# Mutating a nanobody against an Enterococcus prophage killer protein

The target is the prophage maintenance system killer protein from Enterococcus.

Target sequence: MTIYLTAKDIIRTNAKVISRFSEGETIGVKEAHSLDMTIKQPSQAVFEKELYPTIYDKASILVINLVTKRPFHNGNKRTAFVAKITFLELNGYTTSFSQQEAIHFILDITVIDTPTT

Starting nanobody, numbered sequentially rather than by an antibody scheme: DVQLVESGGGSVQAGGSLRLSCAASGKTYIIKVMGWFRQAPGKEREGVAAGLRLLDRTYYADSVKGRFTVSLDNAENTVYLQMNSLKPEDTALYYCAAKRTLLPGYLVPGKYDYWGQGTQVTVSS

Predicted structure:
């Protein structure tokens, strides 16, 4: 059974993404209807057939909607990347080390706390 | 490396409350889940509660639902376990643990990467 991200999950993700790059920029949902559609489309079915049957199809449409429909004032592309990786892991799918490094950078988390200043 | 230090254990009478704390230090940015586990003498370690750091989601063992609450302080890298309505069956060594991924198994000890040394909770009748 697929574990889907909620509006609350994606709003929280966007807030963390914005704090890294966009102090002073408008934070939050720009268009609530667009966000609602973005969240619901991965689970959409027609005549009892899912439009996005694989986990990767679901992740892809989530990313596409966040990037193209831009439901947030800011950070839509970075929010999409973090949301994709979060969605995959919640559903038991591993991600690459480089993808995890990118998430740490995006979330203002030091990826390497080593002597390479 | 991540270091975890539990505190707040002790002895209480049945029906009492305790609050456990666990402070994480080191490379804390790699931690995605923090959890509480317990082990009573002669029993296997079992999951009690877990919280996901990025998402506002928590998970509980059936035996503690409604009595225990896990909470996370992201700014302080600290996880708490508020234990209310304690029973003698809750007597155990309680461990804090940290998990580097959001992969399922939030109450499964073998899925966790870093462990504290434990704090004793004793509930007398």

All structures and binding outcomes here are predictions, with no experiment behind them.

## Round 1: R53E/L102A

Binder Arg53 in CDR2 grazes target Lys16, while Leu102 in CDR3 rests on target Thr86. The ranking is essentially unchanged, so the starting nanobody remains the working design. Glu53 forms a salt bridge with Lys16, and Ala102 a backbone hydrogen bond to target Glu89, without evident net benefit.

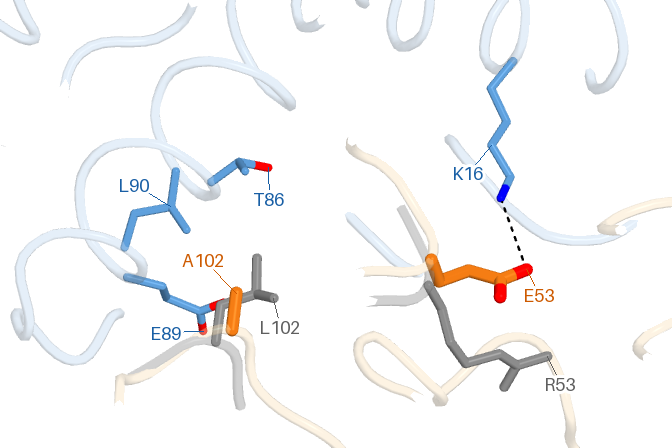
R53E/L102A near target Lys16, Thr86 and Glu89, with old side chains gray, new ones orange and target residues blue. Only one of the repeated predictions is pictured each time, with dashes for its possible hydrogen bonds; the text goes by what most predictions agree on, which may be fewer bonds.

## Round 2: R53G/R57N/L103F

In CDR2, Arg53 grazes target Lys16, and Arg57 pairs with target Asp9 and hydrogen-bonds to the Tyr4 backbone. CDR3's Leu103 lies against target Glu89, Gly92 and Thr94. The variant ranks far worse and is dropped. It cannot be placed reliably on the target, and no single mutation can be blamed.

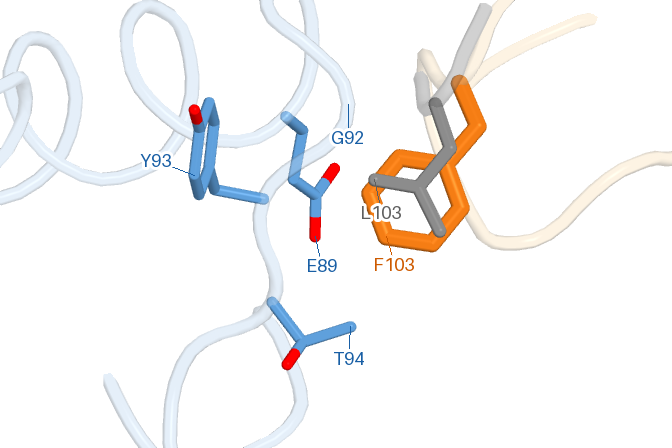
L103F beside target Glu89, Gly92 and Thr94.

## Round 3: R57Y

Now binder Arg57, the partner of target Tyr4 and Asp9, changes alone. This is predicted to weaken binding greatly, again leaving no trustworthy pose. Arg57 stays: its positive charge and hydrogen-bond donors probably anchor CDR2 in a way tyrosine cannot.

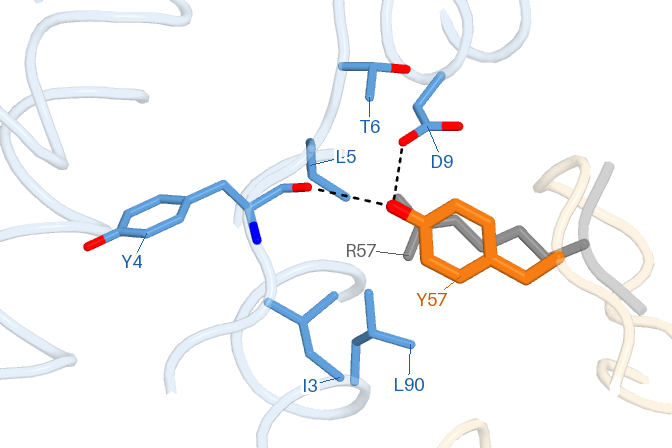
R57Y near target Tyr4 and Asp9.

## Round 4: K32S/R53E/L54Y

Lys32 in CDR1 forms a salt bridge with target Glu89 and a hydrogen bond with Gln100. Binder Arg53 and Leu54 both meet target Lys16. The variant outperforms the start in silico and becomes the working design.

In a shifted pose, Tyr54 hydrogen-bonds to target Arg12 and Lys16 and leans on Lys16 and Gln100. Binder Arg100 gains a salt bridge with target Glu101. Ser32 and Glu53 make only glancing contacts, so the polar aromatic ring may contribute, but its effect is not isolated.

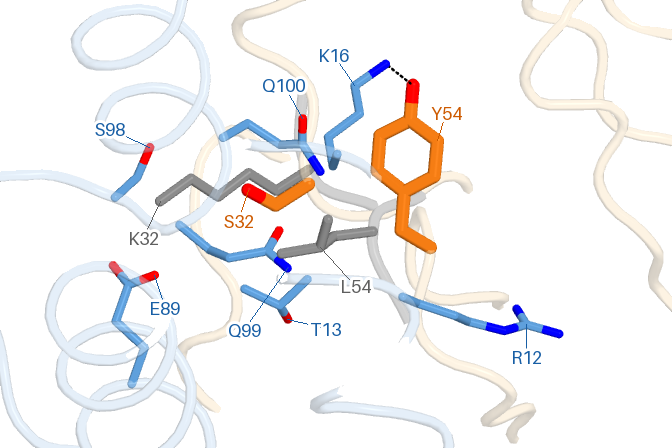
L54Y and K32S among target Arg12, Lys16, Glu89 and Gln100.

## Round 5: D56Y/L103V/P104A

CDR2's Asp56 pairs with target Lys8. In CDR3, Leu103 covers target Glu89, Gly92 and Tyr93, and Pro104 touches Gly92. The modelled interaction gets much weaker, and the mutations are discarded.

Tyr56 lies against target Lys8 and Arg12 without a complementary charge, while Val103 and Ala104 lose most of their contact and the pose moves. Lost charge pairing, lost packing or both could be responsible.

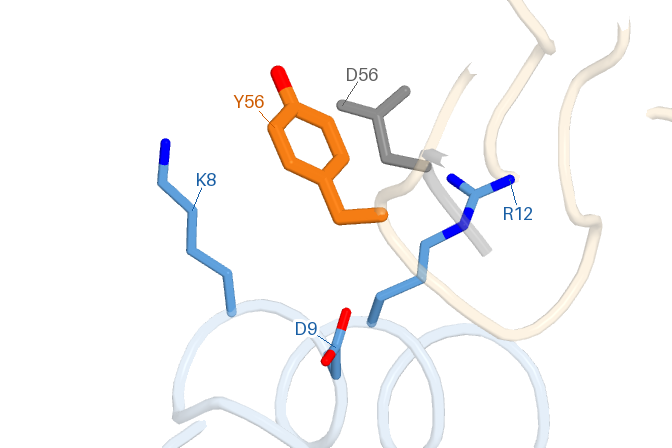
D56Y beside target Lys8, Asp9 and Arg12.

## Round 6: Y29T/Y54W/L55N

CDR1's Tyr29 touches target His104. In CDR2, Tyr54 engages target Arg12, Lys16 and Gln100, and Leu55 sits against target Asp9, Thr86 and Leu90. Predicted binding is about the same, so the working design stands.

Thr29 still reaches His104, and Asn55 hydrogen-bonds to Asp9. Trp54 spreads over target Leu5, Thr86 and Leu90, perhaps replacing the nonpolar surface that Leu55 supplied.

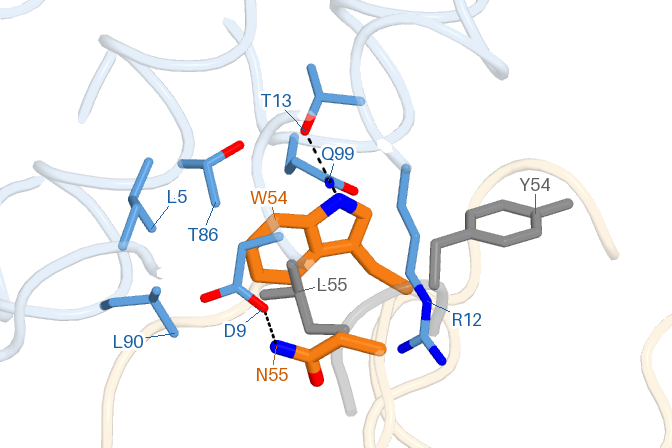
Y54W and L55N near target Leu5, Asp9, Thr86 and Leu90.

## Round 7: S32T/D56G/L103Y

Binder Ser32 skims target Ser98 to Gln100, Asp56 pairs with target Lys8, and Leu103 covers the patch around target Gly92. This combination underperforms badly in silico and is set aside.

The pose shifts, with Thr32 against target Gln99 and Tyr103 against target Glu89 and Thr94. Gly56 cannot keep the salt bridge. As in round 5, binder positions 56 and 103 change together, so either could account for the loss.

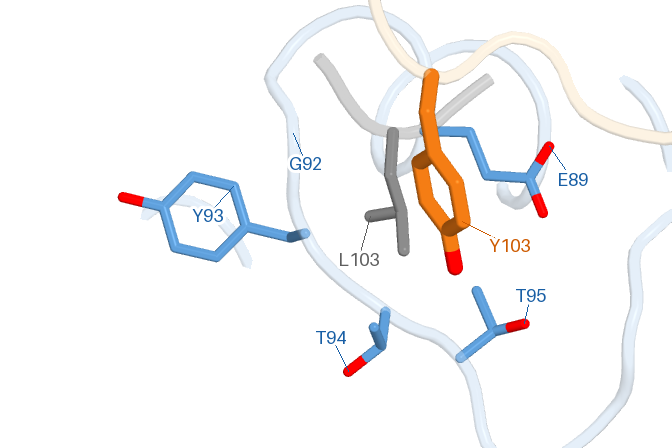
L103Y near target Glu89, Gly92 and Thr94.

## Round 8: Y29R/S32A

In CDR1, Tyr29 rests on target His104 and Ser32 only skims the surface around target Gln99. The result is expected to be a stronger binder, and both mutations are carried forward.

The nanobody repositions so that Arg29 lies along target Arg20 and Phe21 and hydrogen-bonds with Arg20. Binder Thr28 and Ile31 add backbone hydrogen bonds to Arg20, while Ala32 has no consistent contact. This network probably outweighs the lost salt bridge to target Glu101.

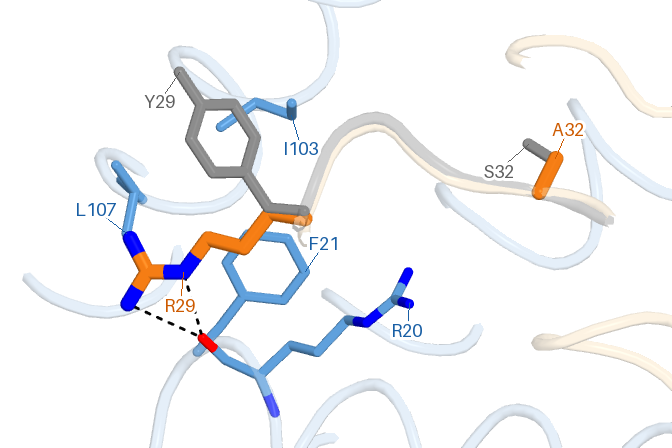
Y29R/S32A near target Arg20 and Phe21, with the old binder laid onto the new pose.

## Round 9: R29L

Binder Arg29, which engages target Arg20 and Phe21, becomes leucine. The design ranks far worse, so arginine stays. Leu29 still touches Arg20, but the hydrogen bonds from binder positions 28, 29 and 31 to that residue disappear. Nonpolar contact alone seems unable to hold CDR1 there.

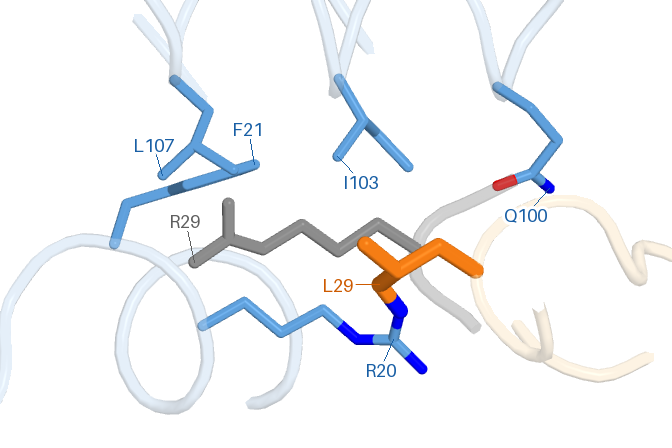
R29L among target Arg20, Phe21 and Gln100.

## Round 10: I30S/Y54L/P104R

CDR1's Ile30 contacts target Gln99 and Ile103, and CDR3's Pro104 touches target Gly92. Binder Tyr54 now nestles among target Lys16, Val17, Arg20 and Val82, hydrogen-bonding with Thr13 and Arg20. The modelled interaction gets weaker, and nothing is kept.

Ser30 and Arg104 scarcely reach the target. Leu54 meets target Thr13, Lys16 and Gln99 without hydrogen bonds, and the shifted pose costs CDR1 bonds to Arg20. Smaller side chains at 30 and 54 may support the earlier orientation less well.

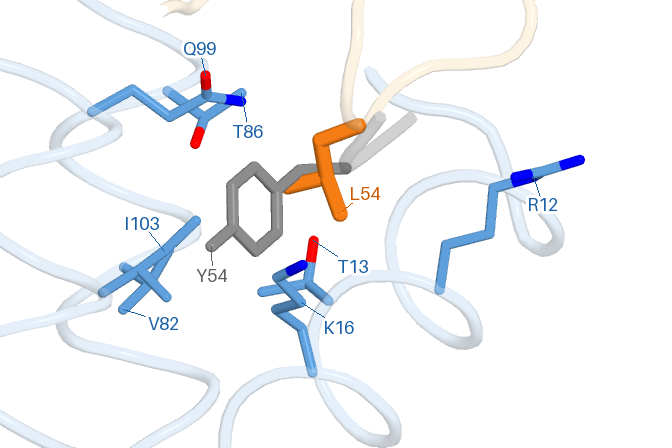
Y54L near target Thr13, Lys16 and Gln99.

## Round 11: R29N

A short polar residue replaces binder Arg29 at target Arg20 and Phe21. The mutation is predicted to weaken binding and is rejected. Asn29 contacts target His104 instead, and binder Thr28 and Ile31 lose their bonds to Arg20. Polarity without arginine's reach is apparently insufficient.

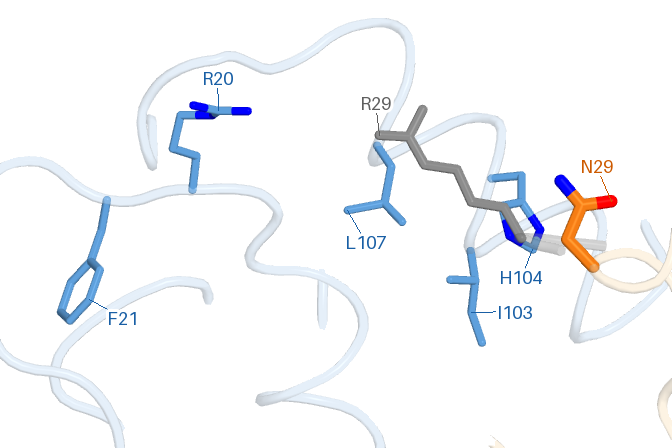
R29N with target Arg20, Phe21 and His104.

## Round 12: Y59F

Tyr59 in CDR2 just brushes target Leu90. The variant underperforms in silico, so tyrosine remains. Phe59 makes no lasting contact, and binder Leu52 and Asp56 lose interactions with target Arg12. The hydroxyl may help position the loop, although its direct contacts do not explain the result.

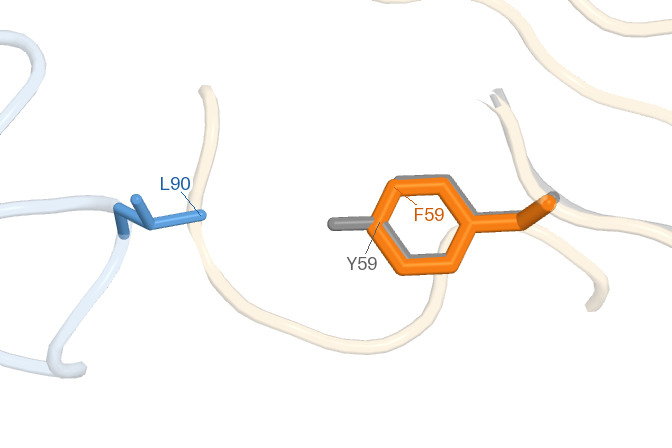
Y59F beside target Leu90.

## Round 13: Y54R

Binder Tyr54 occupies the site lined by target Thr13, Lys16, Val17, Arg20 and Val82. With arginine there, the design is expected to be a much weaker binder and is dropped.

Arg54 hydrogen-bonds to target Gln100 but brings positive charge close to Lys16. The pose moves, and CDR1 loses bonds to Arg20. Repulsion and lost ring packing are both plausible causes.

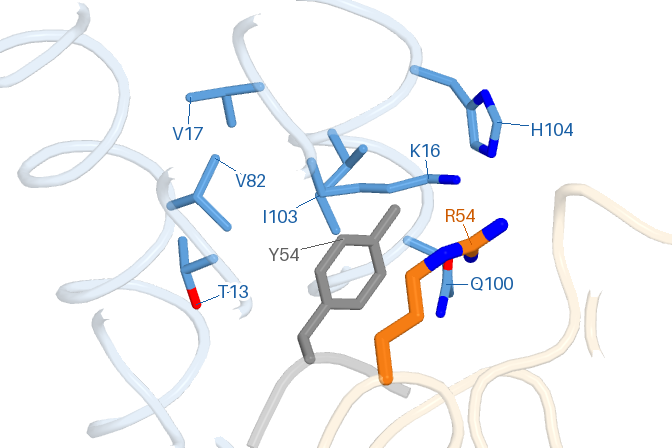
Y54R near target Lys16, Val17, Val82 and Gln100.

## Round 14: L55T/Y59W/L102T

Binder Leu55 contacts target Leu5, Asp9, Thr86 and Leu90, and binder Tyr59 brushes Leu90. CDR3's Leu102 meets target Thr86 and Glu89. The ranking hardly moves, and the working design is retained.

Thr55 keeps only the Asp9 contact, but binder Trp59, Thr102 and Arg57 now press on Leu90, which may compensate.

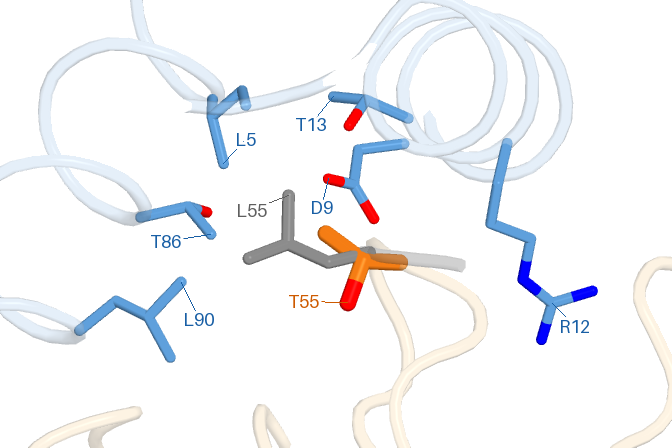
L55T among target Leu5, Asp9, Thr86 and Leu90.

## Round 15: L102A

Binder Leu102 lies against target Thr86 and Glu89, with a backbone hydrogen bond to Glu89. Alanine ranks better and joins the working design.

Ala102 preserves that bond, and neighbouring Thr101 gains contact with Glu89, suggesting that a smaller side chain lets CDR3 settle. The same mutation brings no gain alongside R53E in round 1, so its value probably depends on the surrounding sequence and pose.

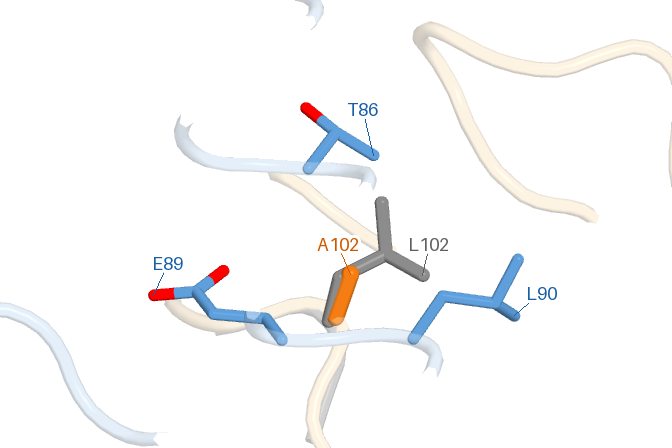
L102A beside target Thr86, Glu89 and Leu90.

## The design with Y29R/K32A/R53E/L54Y/L102A

The best design combines rounds 4, 8 and 15. It ranks far better than the start and has a confidently predicted interface.

Final sequence: DVQLVESGGGSVQAGGSLRLSCAASGKTRIIAVMGWFRQAPGKEREGVAAGLEYLDRTYYADSVKGRFTVSLDNAENTVYLQMNSLKPEDTALYYCAAKRTALPGYLVPGKYDYWGQGTQVTVSS

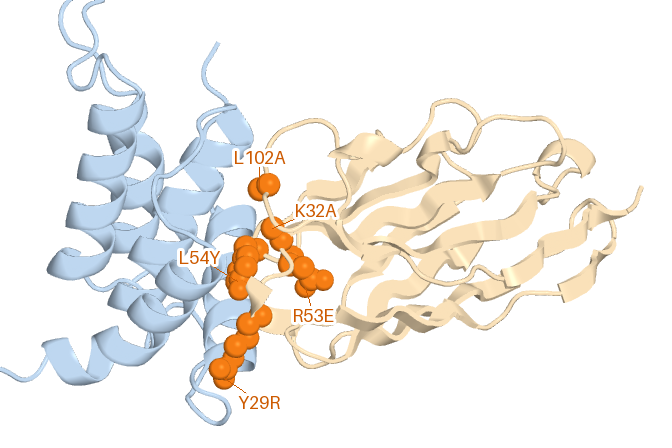
The final complex, with the target pale blue, the binder pale orange and side chains that differ from the start as orange spheres.

## What this target wants

The predictions favor a CDR2 that complements the target's charged helix. Binder Glu53 forms salt bridges with target Arg12, Lys16 and Arg20, Tyr54 offers an aromatic ring with a hydrogen-bonding tip, and Arg57 holds target Asp9 and the Tyr4 backbone. Binder Leu55 covers a largely nonpolar patch, though it appears replaceable when other residues take over.

In CDR1, the models favor long, polar Arg29, with the nearby backbone bonded to target Arg20. In CDR3, they favor small Ala102 in the final pose, with Leu103 and Pro104 around target Gly92.

They argue against leucine or asparagine at binder position 29, positive charge at 54, tyrosine at 57 and phenylalanine at 59. Replacing binder Ile30, Asp56, Leu103 or Pro104 also looks risky, although that evidence comes only from combined mutations.